# Side-chain changes at an antibody interface with a DUF1844 protein

The binder covered a largely helical surface of a DUF1844 domain-containing protein from Actinomycetota, where nonpolar side chains lay beside exposed arginines and acidic residues. It was an antibody Fv, numbered sequentially along each chain. All structures and binding outcomes were computed, and none came from an assay.

Target sequence: MSGTSSDEARDIAEVPAVEVINTVAVHLLSAAAVKCGLADDPESQLDLDEARKLINALAGLVTASAPELGDHHARALRDGLRTVQLAFREASHFPDEPGKGPGEKWTGPVN

Starting design: VH: EVQLVESGGGLVQPGKSLKLSCEASGFKFIIYIDHWVRQAPGRGLESVAYILGKRSLQKYADAVKGRFTVSRDNAKNLLFLQMNILKSEDTAMYYCARRNFGIIYWGQGTMVTVSS VL: DIQMTQSPSSLPASLGDRVTINCQASQDIDERLNWYQQKPGKAPKLLIYYADDLADGVPSRFSGSGSGRDSSFTISSLESEDIGSYYCQQNDQFPLTFGPGTKLEIK

This is the structural model for those sequences.
């Protein structure tokens, strides 16, 4: 029998794929929010180069997985994604042109 | 359970100031767009101001621009609306509202009456 | 700002009726539209979000549909507790904007 290798008291072999995807997406979203300066210590945490990478990854993940996530999860994640895209733009000294911001090649321009 | 509670409303003379507060509790995520929305007696709902993050976007309706200031204390979970140079047309029920994952949660409102 | 319109502005109906309220946005808002019920002196209560998702604790006789610029809200069988005002609200862009409301009355 395989050994126990659960990280959080639950074997990943027993976790549905939708739950894994949602957990990863929420982590990407949380990290992006911190790097956009939305958490408790913006001065030390703001890093738009890192935020761009995280938002791009999140947008790609949500777009690719939306059919499998179901409407409930996908709608929530898209709302969070839109929120960090707006926060990124507001934190930028030179905002990207519409359609050129992080994640926008998948989501379209963020208004 | 999530909750928003407004306070600070009351009767005030035109030209005076009033500061509204909203205490949030039970929210677990760090991404919030907080709103002040008002409703004059017998009228519809009108956005007054909103704020994203600690120091990010702050935006105001034209009718209150230059007179009202929205602010947020994330450590204390407090949202504020400083209302200066109040006019009779500012008379309304004022609600705080918080957008979290596309869902908007509302407080019960605090009444502001601006009258001589 | 995205302008929202609603029809009808007043809706008298009988208990058990199927009632429908329509909402239109001035531009494409995808499915980012909410519906609220408001009783006099009370805060708005969320009924529907993302055009067709029922909020927790909301009876299944309430439903919504639509995308793009046009959305509708339906009560399949009107009950006396459904009296109040109904608002649509676009959740696509800031500032959030609301329809002018529909007053639902029992006849």

Initially, the heavy chain covered the target's nonpolar patch around L29, A33 and L86, while light-chain acids paired with target R75 and R82. Each variant was built from the incumbent, the best design so far, and compared with it.

## Heavy-chain S56T + L57I + G102A and light-chain F94Y

Under these changes, predicted binding was worse, and no reliable pose emerged. Heavy-chain G102 had formed a backbone hydrogen bond with target D79, and light-chain F94 had rested against target L86. Added bulk might have disturbed either, but no change was isolated.

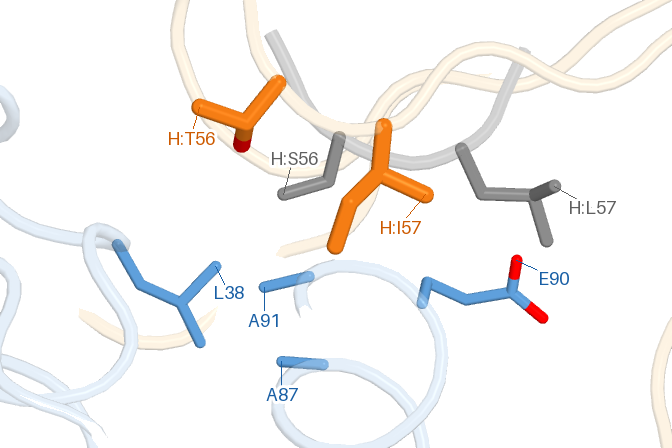
Heavy-chain L57I and S56T near target L38, A87 and E90, with old side chains gray, new ones orange and target residues blue. Only one of the repeated predictions is pictured each time, with dashes for its possible hydrogen bonds; the discussion ignores those that don't recur across predictions.

## Heavy-chain F29K + I33L + L52I and light-chain Y50I

This variant seemed, in the model, to bind far less strongly, and its placement was uncertain. F29K put a charge where a ring had covered target V26 and L29, while Y50I removed a hydroxyl and ring beside target R75. Either was plausibly costly.

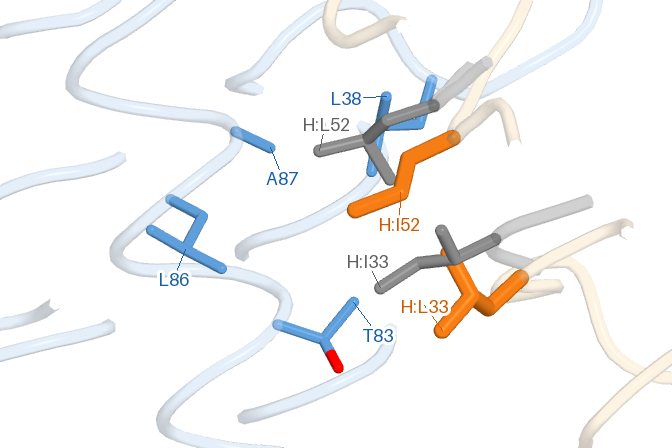
Heavy-chain L52I and I33L near target T83, L86 and A87.

## Heavy-chain F29N + L57N + R99G and light-chain D53W

Versus the incumbent, this variant was predicted to be the weaker binder, with no dependable pose. It gave up the side chains that had formed salt bridges to target D79 and R75 and made two nonpolar positions polar, leaving several possible causes.

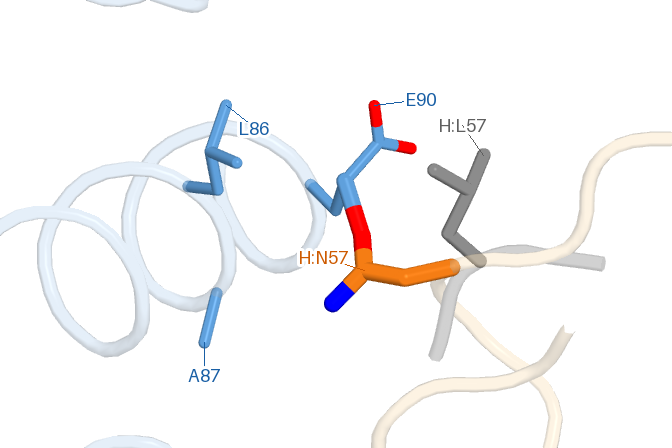
Heavy-chain L57N near target L86, A87 and E90.

## Heavy-chain I31Q + F101W and light-chain R32L + D92G

Together, these changes were expected to lower affinity sharply. The complex could not be modelled with confidence. Heavy-chain I31 and F101 had both covered target L29, and light-chain D92 had paired with target R82, so nonpolar and charged contacts were altered at once.

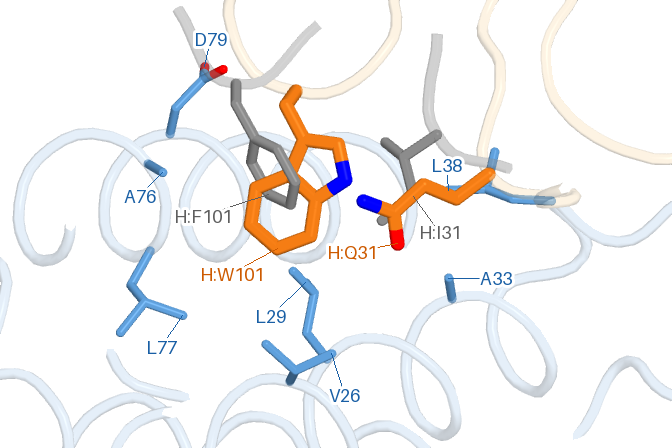
Heavy-chain F101W and I31Q near target L29, A33 and A76.

## Light-chain Q93N

Q93N was predicted to come out about level with the incumbent. The shorter amide kept contact with target N111 and added hydrogen bonds to its backbone and to target R89, but heavy-chain I30 lost target A33. The starting design was retained.

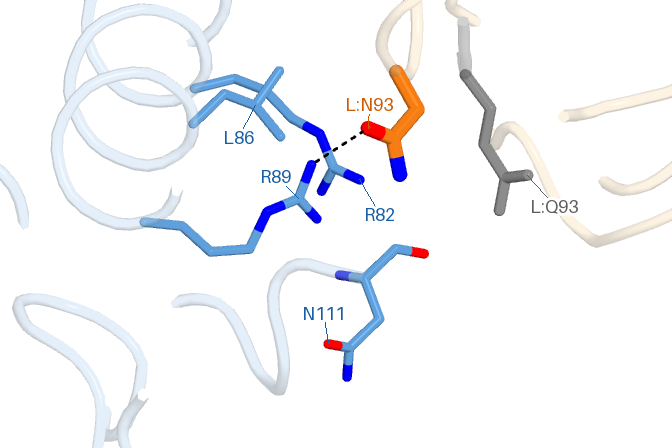
Light-chain Q93N near target R89 and N111.

## Heavy-chain L57M + F101W and light-chain E31F + D53F

With these changes, predicted binding was better, and the variant became the incumbent. The light-chain salt bridges from E31 and D53 to target R75 gave way to ring contacts: F31 met target R75, R78 and D79, and F53 met D71, H72 and R75. Aromatic faces can stack against arginine without the desolvation cost of an acid.

In the shifted pose, heavy-chain W101 touched target L29, G80 and T83, and M57 kept the contact with target E90. Credit belonged to the group, although tryptophan at heavy-chain 101 was evidently tolerated here.

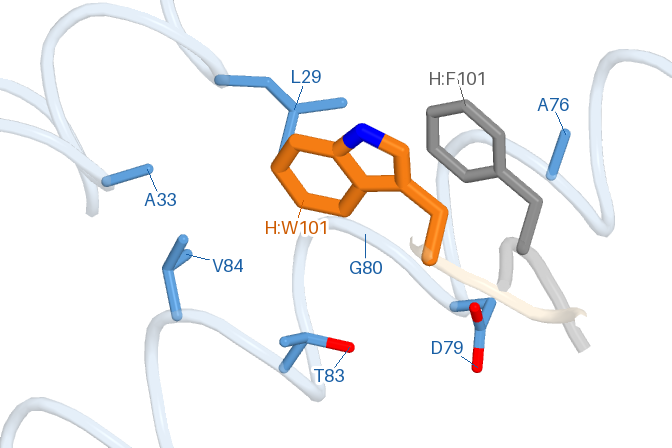
Heavy-chain F101W near target L29, G80 and T83.

## Heavy-chain Y32R + G53Q and light-chain Y50T + D92N

This variant appeared to bind far less strongly, and modelling found no trustworthy pose. Light-chain Y50 had spanned target R75, A76 and D79, a reach threonine lacks. D92N removed a charge facing target R82, and both heavy-chain changes lay beside target L38.

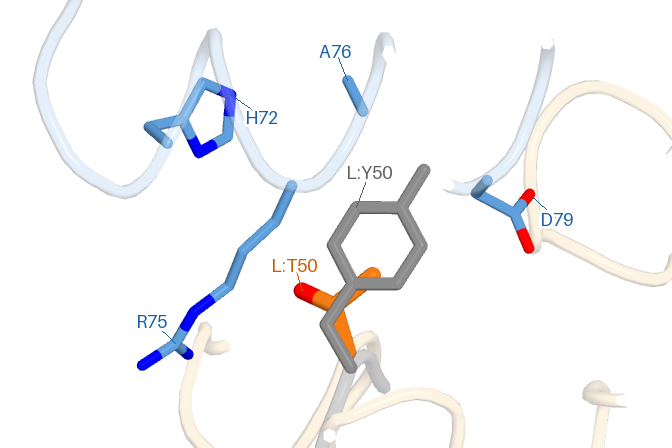
Light-chain Y50T near target R75, A76 and D79.

## Light-chain F53L

The F53L variant was predicted to be the weaker binder. Phenylalanine had reached target D71, H72 and R75, whereas leucine kept only H72. This suggested that the broad ring mattered beyond simple hydrophobicity.

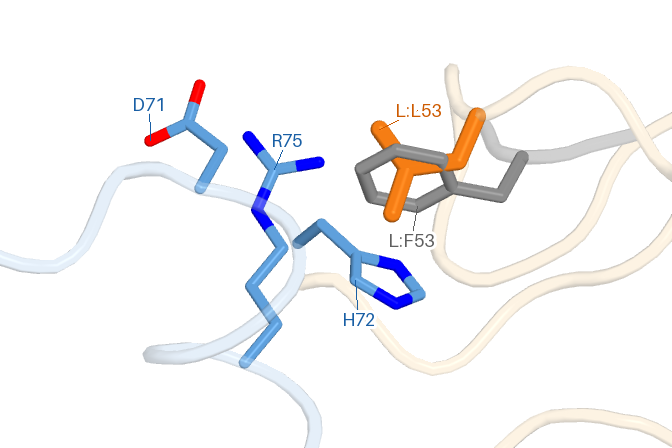
Light-chain F53L near target D71, H72 and R75.

## Light-chain Q93N on the F53-containing incumbent

Q93N was now expected to raise affinity, and it was carried forward. Glutamine had touched target N111 and bonded to the backbone of V110; asparagine bonded to target R89 and the N111 backbone. Similar bonds had brought no gain earlier, so their value apparently depended on the surrounding interface.

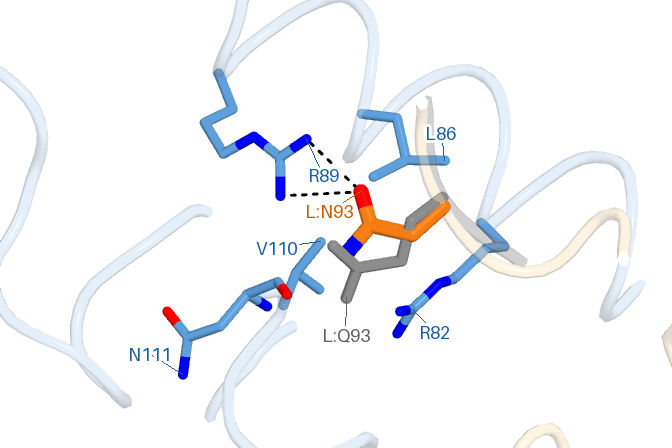
Light-chain Q93N near target R89, V110 and N111.

## Heavy-chain K54E + R99Q and light-chain R32Y + D92F

This combination was predicted to fall behind the incumbent. Heavy-chain Q99 lost arginine's salt bridge to target D79 and hydrogen bond to T83, and E54 lost contact with target P42. Both new light-chain rings lay against target R82, replacing a like-charge approach and a salt bridge.

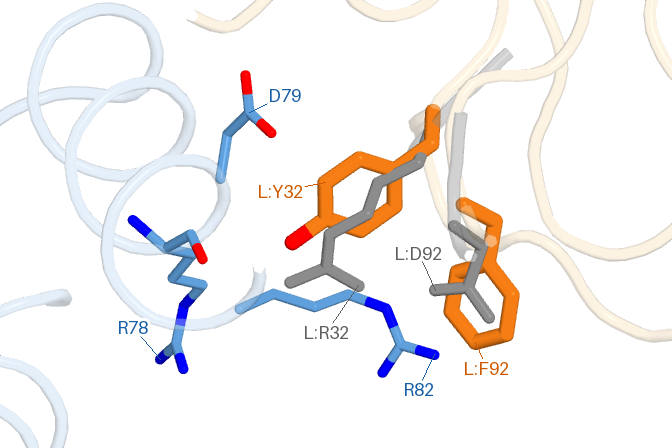
Light-chain R32Y and D92F near target R78, D79 and R82.

## Heavy-chain R55Y + S56T and light-chain R32Y + D92F

Under this set, computed binding improved, and the variant became the incumbent. Heavy-chain 55 and 56 had made no lasting target contact. In a shifted pose, Y55 lay against target P42 and hydrogen-bonded to E43, while T56 met target L38 and A87.

Light-chain Y32 and F92 again flanked target R82. Since the preceding variant shared that pair, the difference probably came from the new heavy-chain contacts, from keeping K54 and R99, or both.

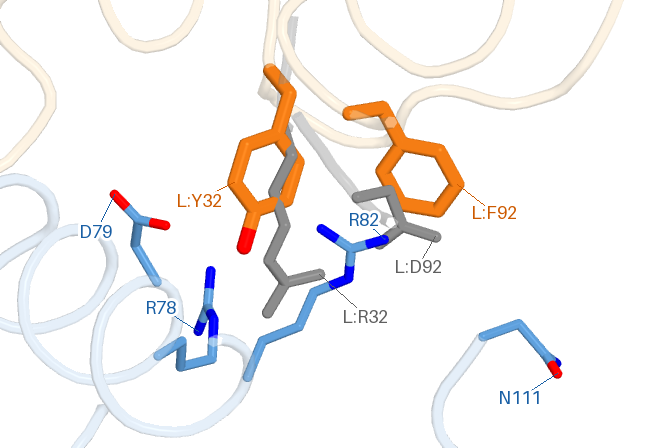
Light-chain R32Y and D92F near target D79 and R82.

## Heavy-chain G53H

G53H seemed to weaken binding in the model. Glycine had only grazed target L38, whereas histidine contacted it and bonded to the G37 backbone. However, heavy-chain T56 lost its contacts and Y55 its hydrogen bond, suggesting that the added bulk displaced its neighbours.

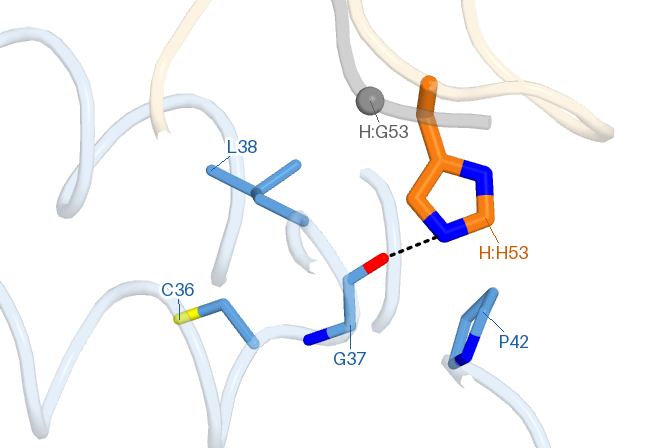
Heavy-chain G53H near target G37 and L38.

## Heavy-chain G102N

The G102N variant was predicted to be a much weaker binder. Both residues only brushed target D79, so local contacts did not explain the loss. The pose shifted, parting heavy-chain I31 from target L29 and Y55 from target P42. The loop perhaps needed glycine's small size or flexibility.

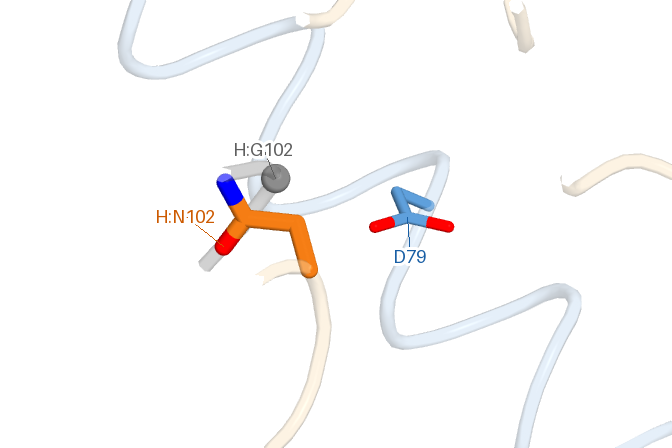
Heavy-chain G102N near target D79.

## Heavy-chain T56Y + W101F and light-chain Y32E + D52W

These changes were expected to lower affinity substantially. Light-chain E32 brought a negative charge close to target D79, and W52 gave up the salt bridge to target R75 for marginal contact. Heavy-chain Y56 lost target L38 and A87, while F101 kept target L29 but lost V26 and A76.

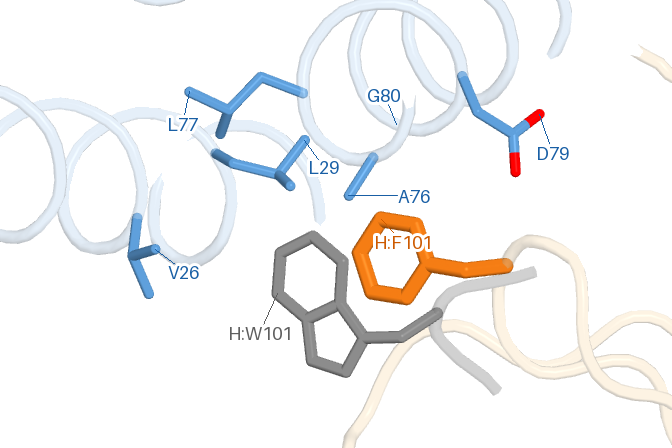
Heavy-chain W101F near target V26, L29 and A76.

## Heavy-chain W101H and light-chain F31L + Y32D + F92M

This variant was predicted to come out far behind. Smaller and more polar than tryptophan, heavy-chain H101 lost target V26 and L29. Light-chain L31 still met target R75, but M92 hardly reached target R82. A new salt bridge from light-chain D32 to that arginine evidently did not compensate.

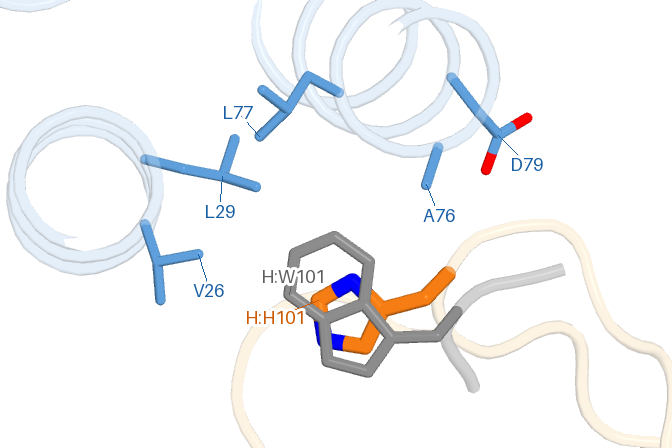
Heavy-chain W101H near target V26, L29 and A76.

## Light-chain Y50S

Under Y50S, predicted binding was far worse. Serine kept the backbone hydrogen bond to target R75 but lost tyrosine's packing against R75, A76 and D79 and its hydrogen bond to D79. A hydroxyl without the ring's reach was apparently insufficient.

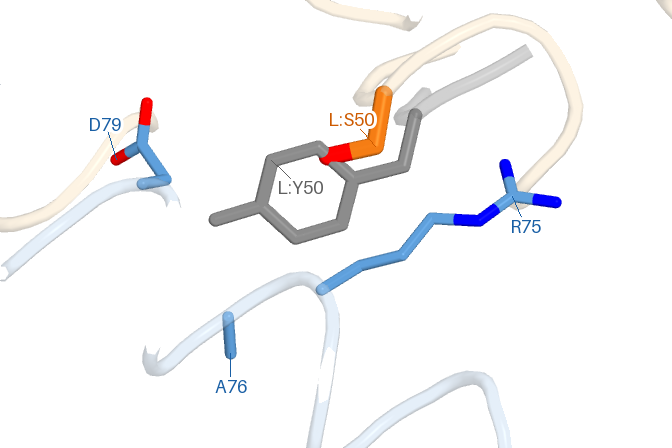
Light-chain Y50S near target R75, A76 and D79.

## Light-chain Y49L

The Y49L variant appeared to bind much less strongly in the model. This framework tyrosine had both packed against and hydrogen-bonded to target H72, whereas leucine made no persistent contact. Heavy-chain L52 and T56 also lost contacts, so the effect may have spread.

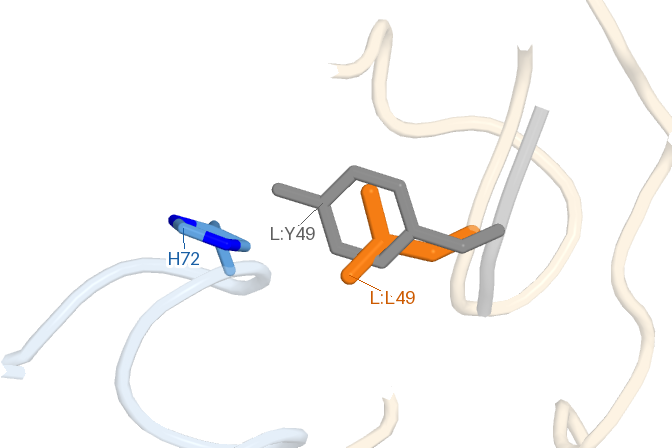
Light-chain Y49L near target H72.

## The resulting design and the target's preferences

The best design carried heavy-chain R55Y + S56T + L57M + F101W and light-chain E31F + R32Y + D53F + D92F + Q93N. It was predicted to bind far better than the start, with a confidently modelled interface.

Final design: VH: EVQLVESGGGLVQPGKSLKLSCEASGFKFIIYIDHWVRQAPGRGLESVAYILGKYTMQKYADAVKGRFTVSRDNAKNLLFLQMNILKSEDTAMYYCARRNWGIIYWGQGTMVTVSS VL: DIQMTQSPSSLPASLGDRVTINCQASQDIDFYLNWYQQKPGKAPKLLIYYADFLADGVPSRFSGSGSGRDSSFTISSLESEDIGSYYCQQNFNFPLTFGPGTKLEIK

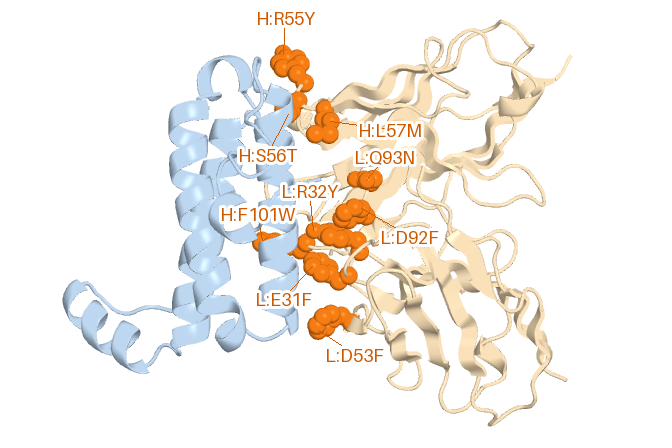
The whole final complex, with the target pale blue, the binder pale orange and side chains that differ from the start as orange spheres.

The predictions favored aromatic residues along the target helix from D71 to R82. Single changes supported tyrosine at light-chain 49 and 50 and phenylalanine at 53. Rings at light-chain 31, 32 and 92 beside the target's arginines succeeded only as parts of groups. The remaining salt bridges joined light-chain D52 to target R75 and heavy-chain R99 to target D79, and light-chain N93 offered a short amide near target R82.

On the heavy chain, the favored design covered the target's V26, L29 and A33 patch with nonpolar F29, I30, I31 and W101. L52, Y55, T56 and M57 extended the interface over target L38, P42, E43 and the stretch from T83 to E90. The predictions argued against shrinking the rings at light-chain 49, 50 and 53, replacing the glycines at heavy-chain 53 and 102 with bulkier residues and, less certainly, placing an acid beside target D79 or polar side chains over the nonpolar patch.